Substitutions in a minibinder against a Burkholderia protein-tyrosine-phosphatase

The starting design was a 74-residue helical minibinder whose first two helices lay against a protein-tyrosine-phosphatase from Burkholderia. All structures and outcomes reported here come from computation, not measurement.

Target sequence: MTPTPLPCLLVVCEGNVCRSPLAAALLAAKLPRAQVGSAGLAPPPGRPADPLARDMARARGLDLAAHTARPVTTAMSAQADLIFVMDHAQRRVLEARHPFLRGRVFRLGEFTRVADGMPPGIDIFDPYRGTRDDFVRCAALIDLAVGSWLPRLAARWPQATASFHDSQP

Starting binder sequence: MDKIVEYLVINEKRFLELFPNLPLDDAEVMYRRLKDDLADAAKEAKDKKDLIKQFKKIAKIYKEIIKEAEKAAQ

Structure prediction before any mutation:
């Protein structure tokens, strides 16, 4: 029996310093066997995650200290099973740069409802240069968006949710 | 050259292969997204006859998914 391959996921935002590093860390924490990365459409290459984004990650038990901003490449895009962006505009930019991705890029919030009875689909605003409250609100939207994808991802790749347990008999 | 439309069709089929049992609500999101994508692609397509043909194929796939999701909801 051929084992189910593990997913490769790419999360993209504009700068790769505020939103996508946090979102990727959340996905990786919930899917420990998945290959999850992040990149930017116009990043400041080598720049660490925003201090407030690091605070939001720390509040969730995550650590972004090793993160450095990097641009989206053709190779990253081709390797990814799914690519997540923050809004419709970012989807259009990424697909225009890489036409083979047309129809393959999704908003992270594509299936997200902010409340019962609301239609699904949200954009995740850019908190850059905003207040701590802006980052708190943005991170809460990222929580909801990641949470909306997790059941679908876990159903498709159930092995990705398994803990790394090397205890053998 | 209709590579843009071809990529859209390829990648929509790929999504269906990844997620073959979409709930009704998800299938409706994907159908609306597909219609918006085809409207945008029509602005770029050189051969509207081919675009209409590809739209009908994709629309049929999503209509079948929506129908199956409705059955699953009992």
């Amino acid at each position: 029996m051929t084992p189910t391959p593990l997913p490769c996921l790419l999360v993209v935002c504009e700068g790769n310093v505020c939103r996508s590093p946090l979102a990727a860390a959340l996905l990786a924490a919930k899917l420990p066997r998945a290959q999850v990365g992040s990149a930017g459409l116009a990043p400041p290459p080598g720049r660490p995650a925003d201090p407030l984004a690091r605070d939001m990650a720390r509040a969730r038990g995550l650590d972004l200290a090793a993160h450095t901003a990097r641009p989206v490449t053709t190779a990253m895009s081709a390797q990814a099973d799914l690519i997540f962006v923050m809004d419709h505009a970012q989807r259009r930019v990424l697909e225009a740069r890489h036409p083979f991705l047309r129809g393959r890029v999704f908003r992270l919030g594509e299936f997200t409802r902010v409340a019962d009875g609301m239609p699904p689909g949200i954009d995740i605003f850019d908190p850059y240069r905003g207040t701590r409250d802006d980052f708190v609100r943005c991170a809460a939207l990222i929580d909801l968006a990641v949470g909306s994808w997790l059941p679908r991802l876990a159903a498709r790749w159930p092995q990705a949710t398994a803990s790394f347990h090397d205890s053998q008999p | 050259m209709d590579k843009i439309v071809e990529y859209l069709v390829i990648n929509e089929k790929r999504f269906l292969e990844l997620f073959p049992n979409l709930p009704l609500d998800d299938a409706e999101v994907m159908y609306r997204r597909l219609k918006d994508d085809l409207a945008d692609a029509a602005k770029e397509a050189k051969d509207k006859k081919d675009l209409i043909k590809q739209f009908k194929k994709i629309a049929k796939i999503y209509k079948e998914i929506i129908k199956e999701a409705e059955k699953a909801a009992q």

On helix 1 of the binder, N11 hydrogen-bonded to the target backbone around F100 and R102, while F15 rested on target F106. Helix 2 set V29 and M30 against target F111 and paired D25, D26, D37, D40 and E44 with target arginines. Each variant was made from, and compared with, the best design at that point, termed the parent sequence.

(1) On assessment, D26I was predicted to hurt binding severely. Binder D26 had lain against target F111 and formed a salt bridge with target R152, whereas the variant could not be placed reliably on the target. Isoleucine cannot pair with arginine, so loss of the bridge was a plausible cause. The parent sequence was retained.

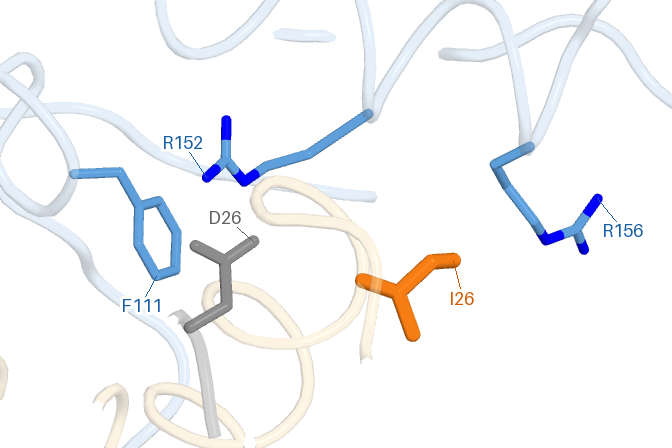
D26I laid onto the parent's pose near target F111, R152 and R156, with the old side chain gray, the new one orange and target residues blue. In every panel, a dashed line is a polar contact in that particular model; a bond that most other predictions lack is treated as absent in the text.

(2) Owing to I4R/N11S, the modelled complex weakened. Binder N11 had hydrogen-bonded to the backbone of target F100 and R102 and touched G103 and R104; the shorter serine only rested against R102. Binder I4 had also touched R102, and arginine put a like charge beside it. Binder E44 lost its bridge to R102, although Y7 and R33 gained contacts. Missing hydrogen bonds, repulsion or both could have been responsible, and the pair was discarded.

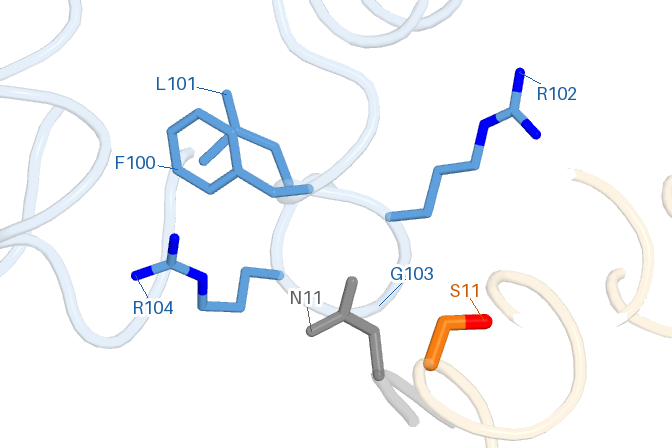
N11S beside target residues F100 through R104.

(3) The change was D25V/R33M, and the binder's predicted hold on the target was much looser. Binder D25 had paired with target R113, while binder R33 had bridged to target E110, hydrogen-bonded to the V105 backbone and lain against F106. The variant had no dependable pose. Neither nonpolar replacement could supply those polar interactions, but their effects were not separable here. Neither was kept.

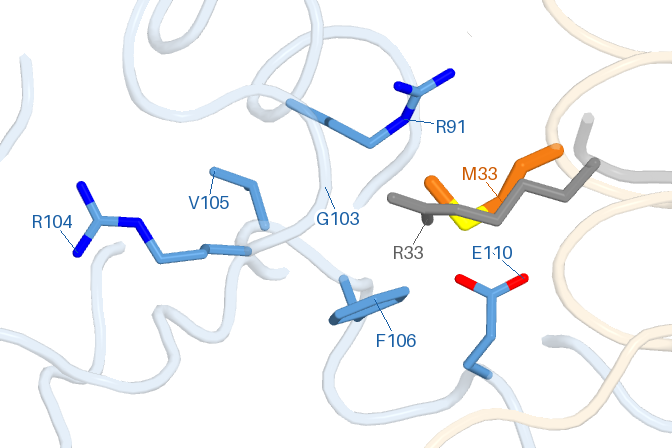
R33M among target R91, V105, F106 and E110.

(4) Y7F appeared neutral for predicted binding. Both rings lay against target P99 and F100, suggesting that the aromatic surface made the contact and the tyrosine hydroxyl added little. The parent sequence kept Y7.

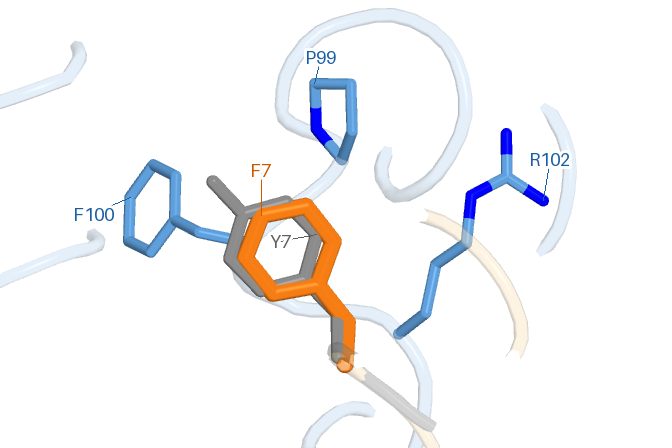
Y7F next to target P99, F100 and R102.

(5) With F15W/F19V, the complex was predicted to weaken greatly. Binder F15 had contacted target F106, and binder F19, in the loop after helix 1, had contacted target L82, R152 and R156. Neither replacement stayed in touch with the target. The binder shifted, gaining contacts along helix 2 but losing some on helix 1, including the hydrogen bond from N11 to target F100. Enlarging one side chain while shrinking the other probably spoiled the fit, and the variant was dropped.

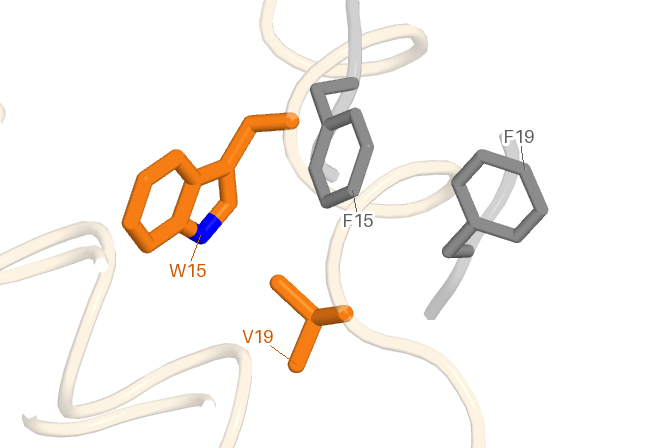
F15W and F19V, with the parent binder laid onto the new pose.

(6) The substitutions were E12R/D26E, and the computed hold on the target was far looser. No reliable pose emerged. Binder E12, on helix 1, had only grazed target G103, whereas binder D26 had engaged target F111 and R152. Glutamate preserved the charge but may have been too long for that site; alternatively, the new arginine may have been unwelcome near an arginine-rich surface. The parent sequence stood.

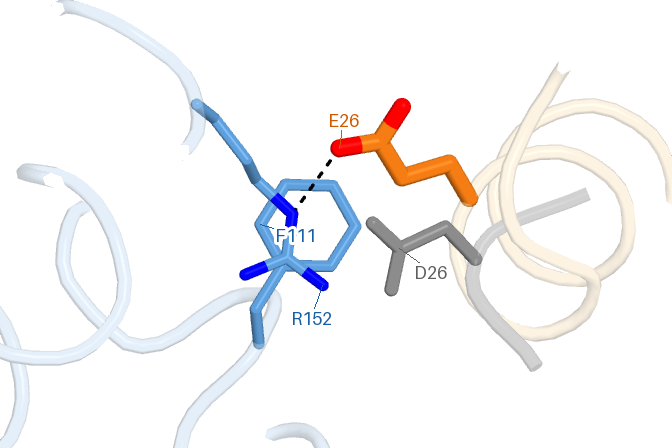
D26E beside target F111 and R152.

(7) Evaluation of F15L pointed to a large loss in predicted binding. Leucine still reached target F106 and also touched G103, but binder M30 lost its contact with target F111. Hydrophobic character alone seemed insufficient, perhaps because the flat phenyl ring also supported neighboring packing. F15 was retained.

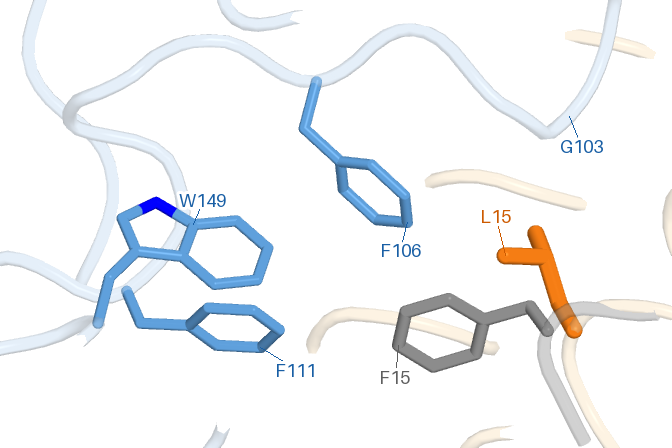
F15L with target G103, F106, F111 and W149.

(8) As a result of N11W/R33E, the modelled complex weakened sharply, and its arrangement was uncertain. Tryptophan removed the small amide that had bonded to the target backbone, while glutamate put a negative charge where binder R33 had paired with target E110. Either could have been damaging, and both were rejected.

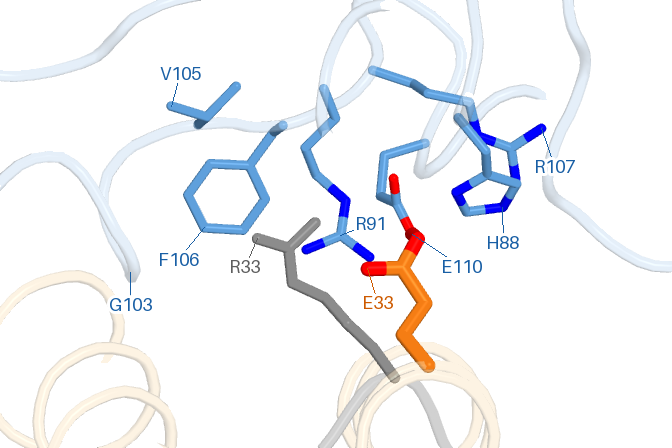
R33E near target R91, V105, F106 and E110.

(9) The change was E12Y/E44S, and the binder's predicted hold was tighter. Tyrosine settled against target G103, which glutamate had scarcely reached, and binder R33 gained a hydrogen bond to the G103 backbone. Serine, on helix 2, gave up the salt bridge from E44 to target R102. Closer packing on the target loop may have outweighed that loss, although neither substitution was tested alone. This variant became the parent sequence.

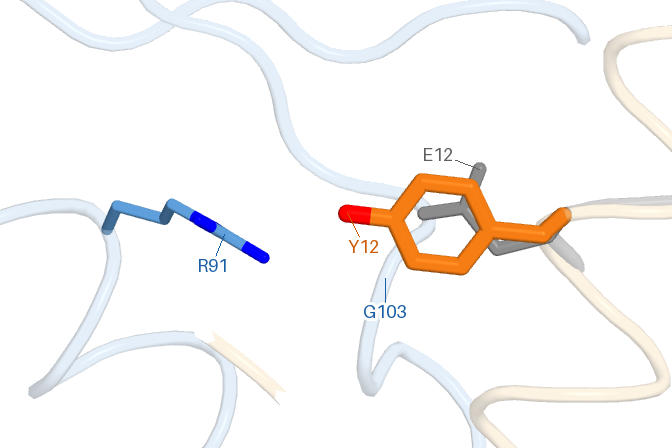
E12Y near target G103 and R91.

(10) N21D/E28K seemed to leave predicted binding about the same. Binder position 21, in a loop, and position 28, on helix 2, made no lasting contact with the target before or after, which may explain why their charges mattered little. The pair was not carried forward.

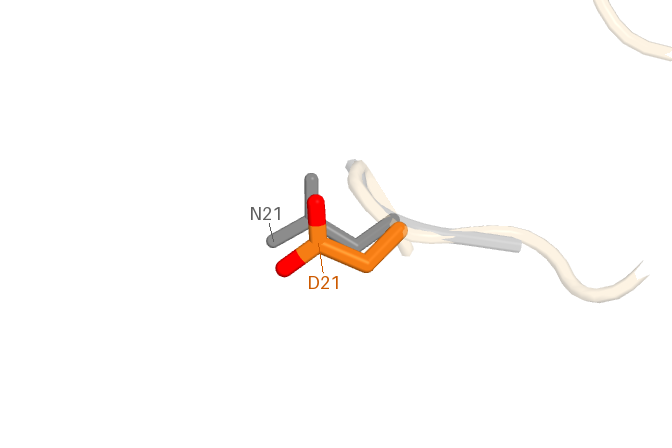
N21D in a loop of the binder.

(11) Owing to V29P/R33M, the complex was expected to weaken substantially. Proline kept the contacts of valine with target F111 and P120, but it lacks a backbone NH and could have strained helix 2. Methionine lay against target R91, F106 and E110, without the bridge to E110 or the hydrogen bonds to the G103 and V105 backbone. Binder R14 also lost contact with target R104. Either substitution could account for the result, and neither was adopted.

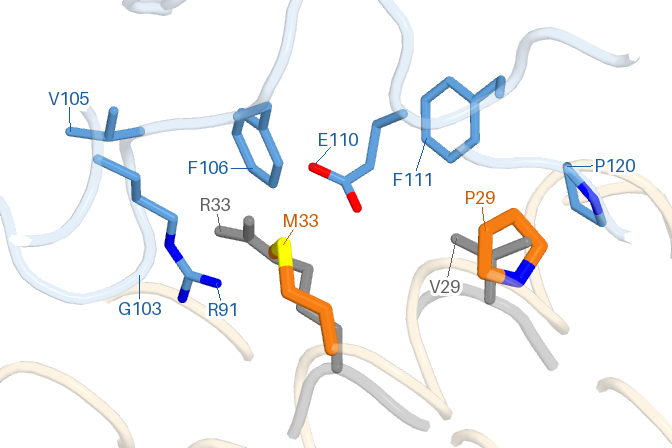
V29P and R33M with target R91, F106, E110, F111 and P120.

(12) The substitution was N11E, and the modelled hold on the target was looser. Glutamate touched target R102, G103 and R104 and formed a salt bridge with R104, but the hydrogen bonds to the F100 and R102 backbone disappeared. Asparagine can donate hydrogen bonds to backbone carbonyls, which a carboxylate cannot. Their loss, also seen with serine, apparently cost more than the new bridge returned. N11 was kept.

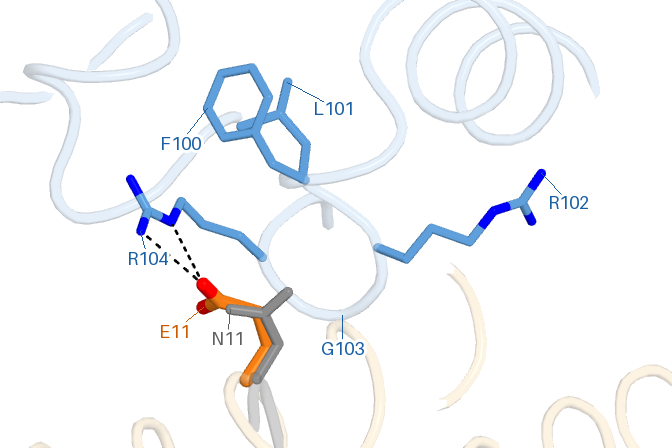
N11E alongside target residues F100 through R104.

(13) On assessment, D25N had little effect on computed binding. The salt bridge to target R113 gave way to a glancing contact, so that bridge appeared dispensable. This made R33M the likelier source of the loss in variant 3, although valine at position 25 was never tested alone. The parent sequence was unchanged.

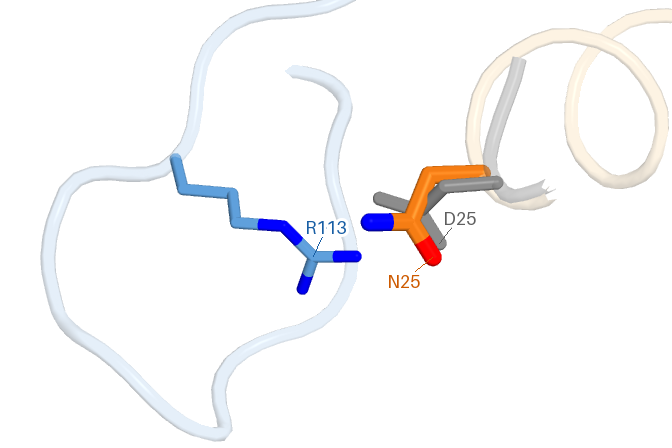
D25N beside target R113.

(14) With E6K/I58L, the predicted complex strengthened. Neither binder position 6, on helix 1, nor position 58, on helix 3, consistently touched the target before or after. Elsewhere, binder D40 gained packing against target R92 and a salt bridge with R102. An indirect effect was possible, but the contacts did not show how or through which substitution. Both entered the parent sequence.

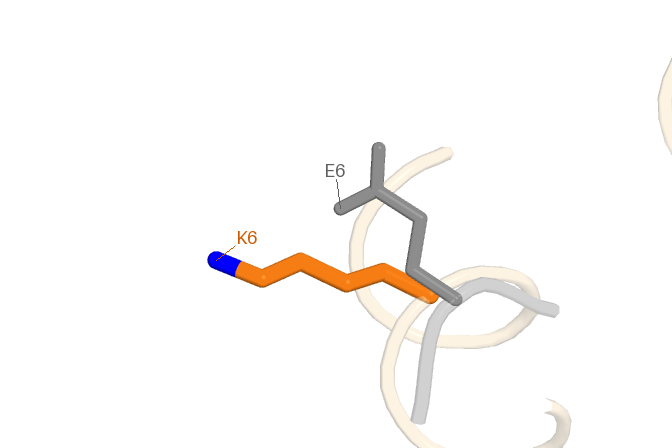
E6K on helix 1 of the binder.

(15) The change was D37E, and the binder's expected hold was much looser. Aspartate had bridged both target R91 and R92, whereas glutamate paired only with R91. Binder N11 and R14 also lost contact with target R104, and binder R33 lost its bond to target G103. The extra methylene probably misplaced the carboxylate and disturbed the wider interface. D37 was retained.

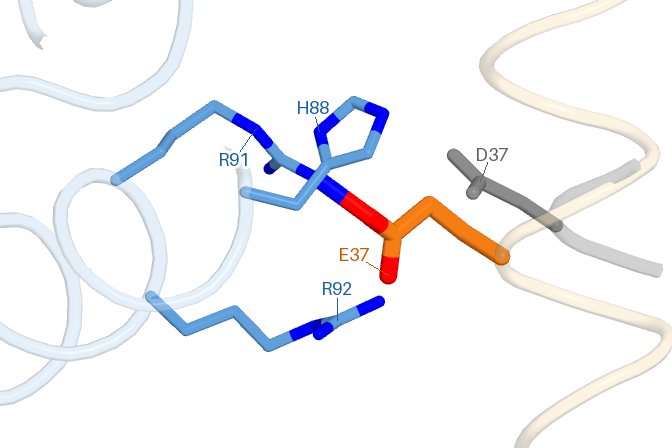
D37E near target H88, R91 and R92, with the parent binder laid onto the new pose.

(16) Evaluation of L38F indicated improved predicted binding. Neither side chain at this helix 2 position made sustained contact with the target, so the contacts did not explain the gain. The larger ring may have improved the binder's internal packing. The substitution was adopted.

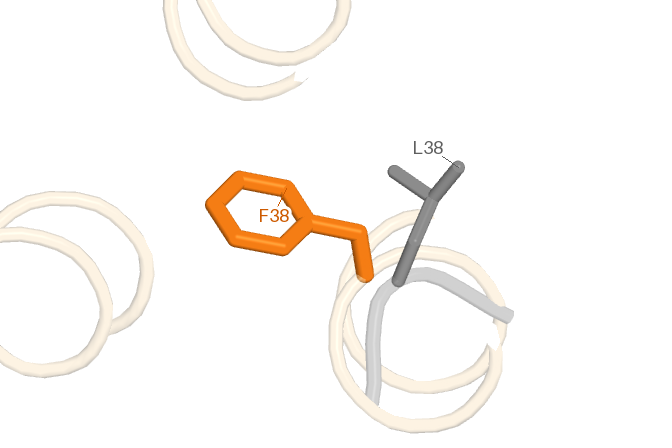
L38F on helix 2 of the binder.

The best design overall was variant 16, which carried E6K/E12Y/L38F/E44S/I58L. Its interface was modelled with confidence, and it was predicted to bind far better than the starting design.

Final binder sequence: MDKIVKYLVINYKRFLELFPNLPLDDAEVMYRRLKDDFADAAKSAKDKKDLIKQFKKLAKIYKEIIKEAEKAAQ

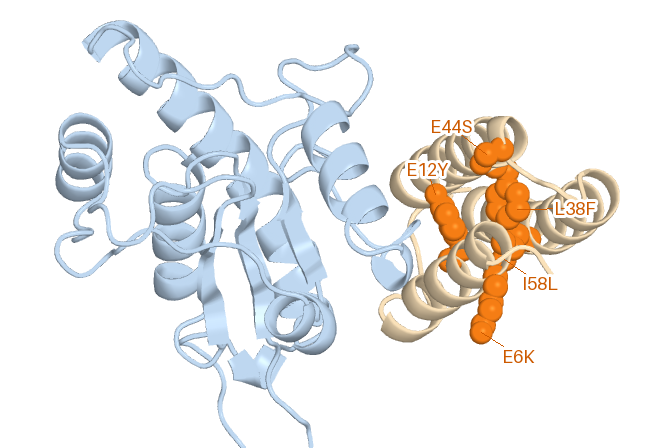
The final complex, with the target pale blue, the binder pale orange and the side chains that differ from the start as orange spheres.

Against this target, the predictions favored a binder that combined aromatic packing with closely fitted polar groups. On helix 1 and the following loop, they favored asparagine at position 11 for the target backbone at F100 and R102, and phenylalanine at position 15 for target F106. Binder F19 probably contributed too, although it was changed only together with F15. On helix 2, they favored aspartate at position 26 for target R152 and at position 37 for target R91 and R92. Arginine at position 33, reaching target E110 and the nearby backbone, also appeared important: every variant that replaced it fared far worse, though each carried a second substitution.

The predictions tolerated either tyrosine or phenylalanine at binder position 7 and loss of charge at position 25. They disfavored trading the backbone hydrogen bonds of N11 for a salt bridge, making position 26 hydrophobic, and even conservative replacements such as F15L and D37E. The predicted gains came from leaving these central residues intact and varying positions at the edge of the interface or away from it.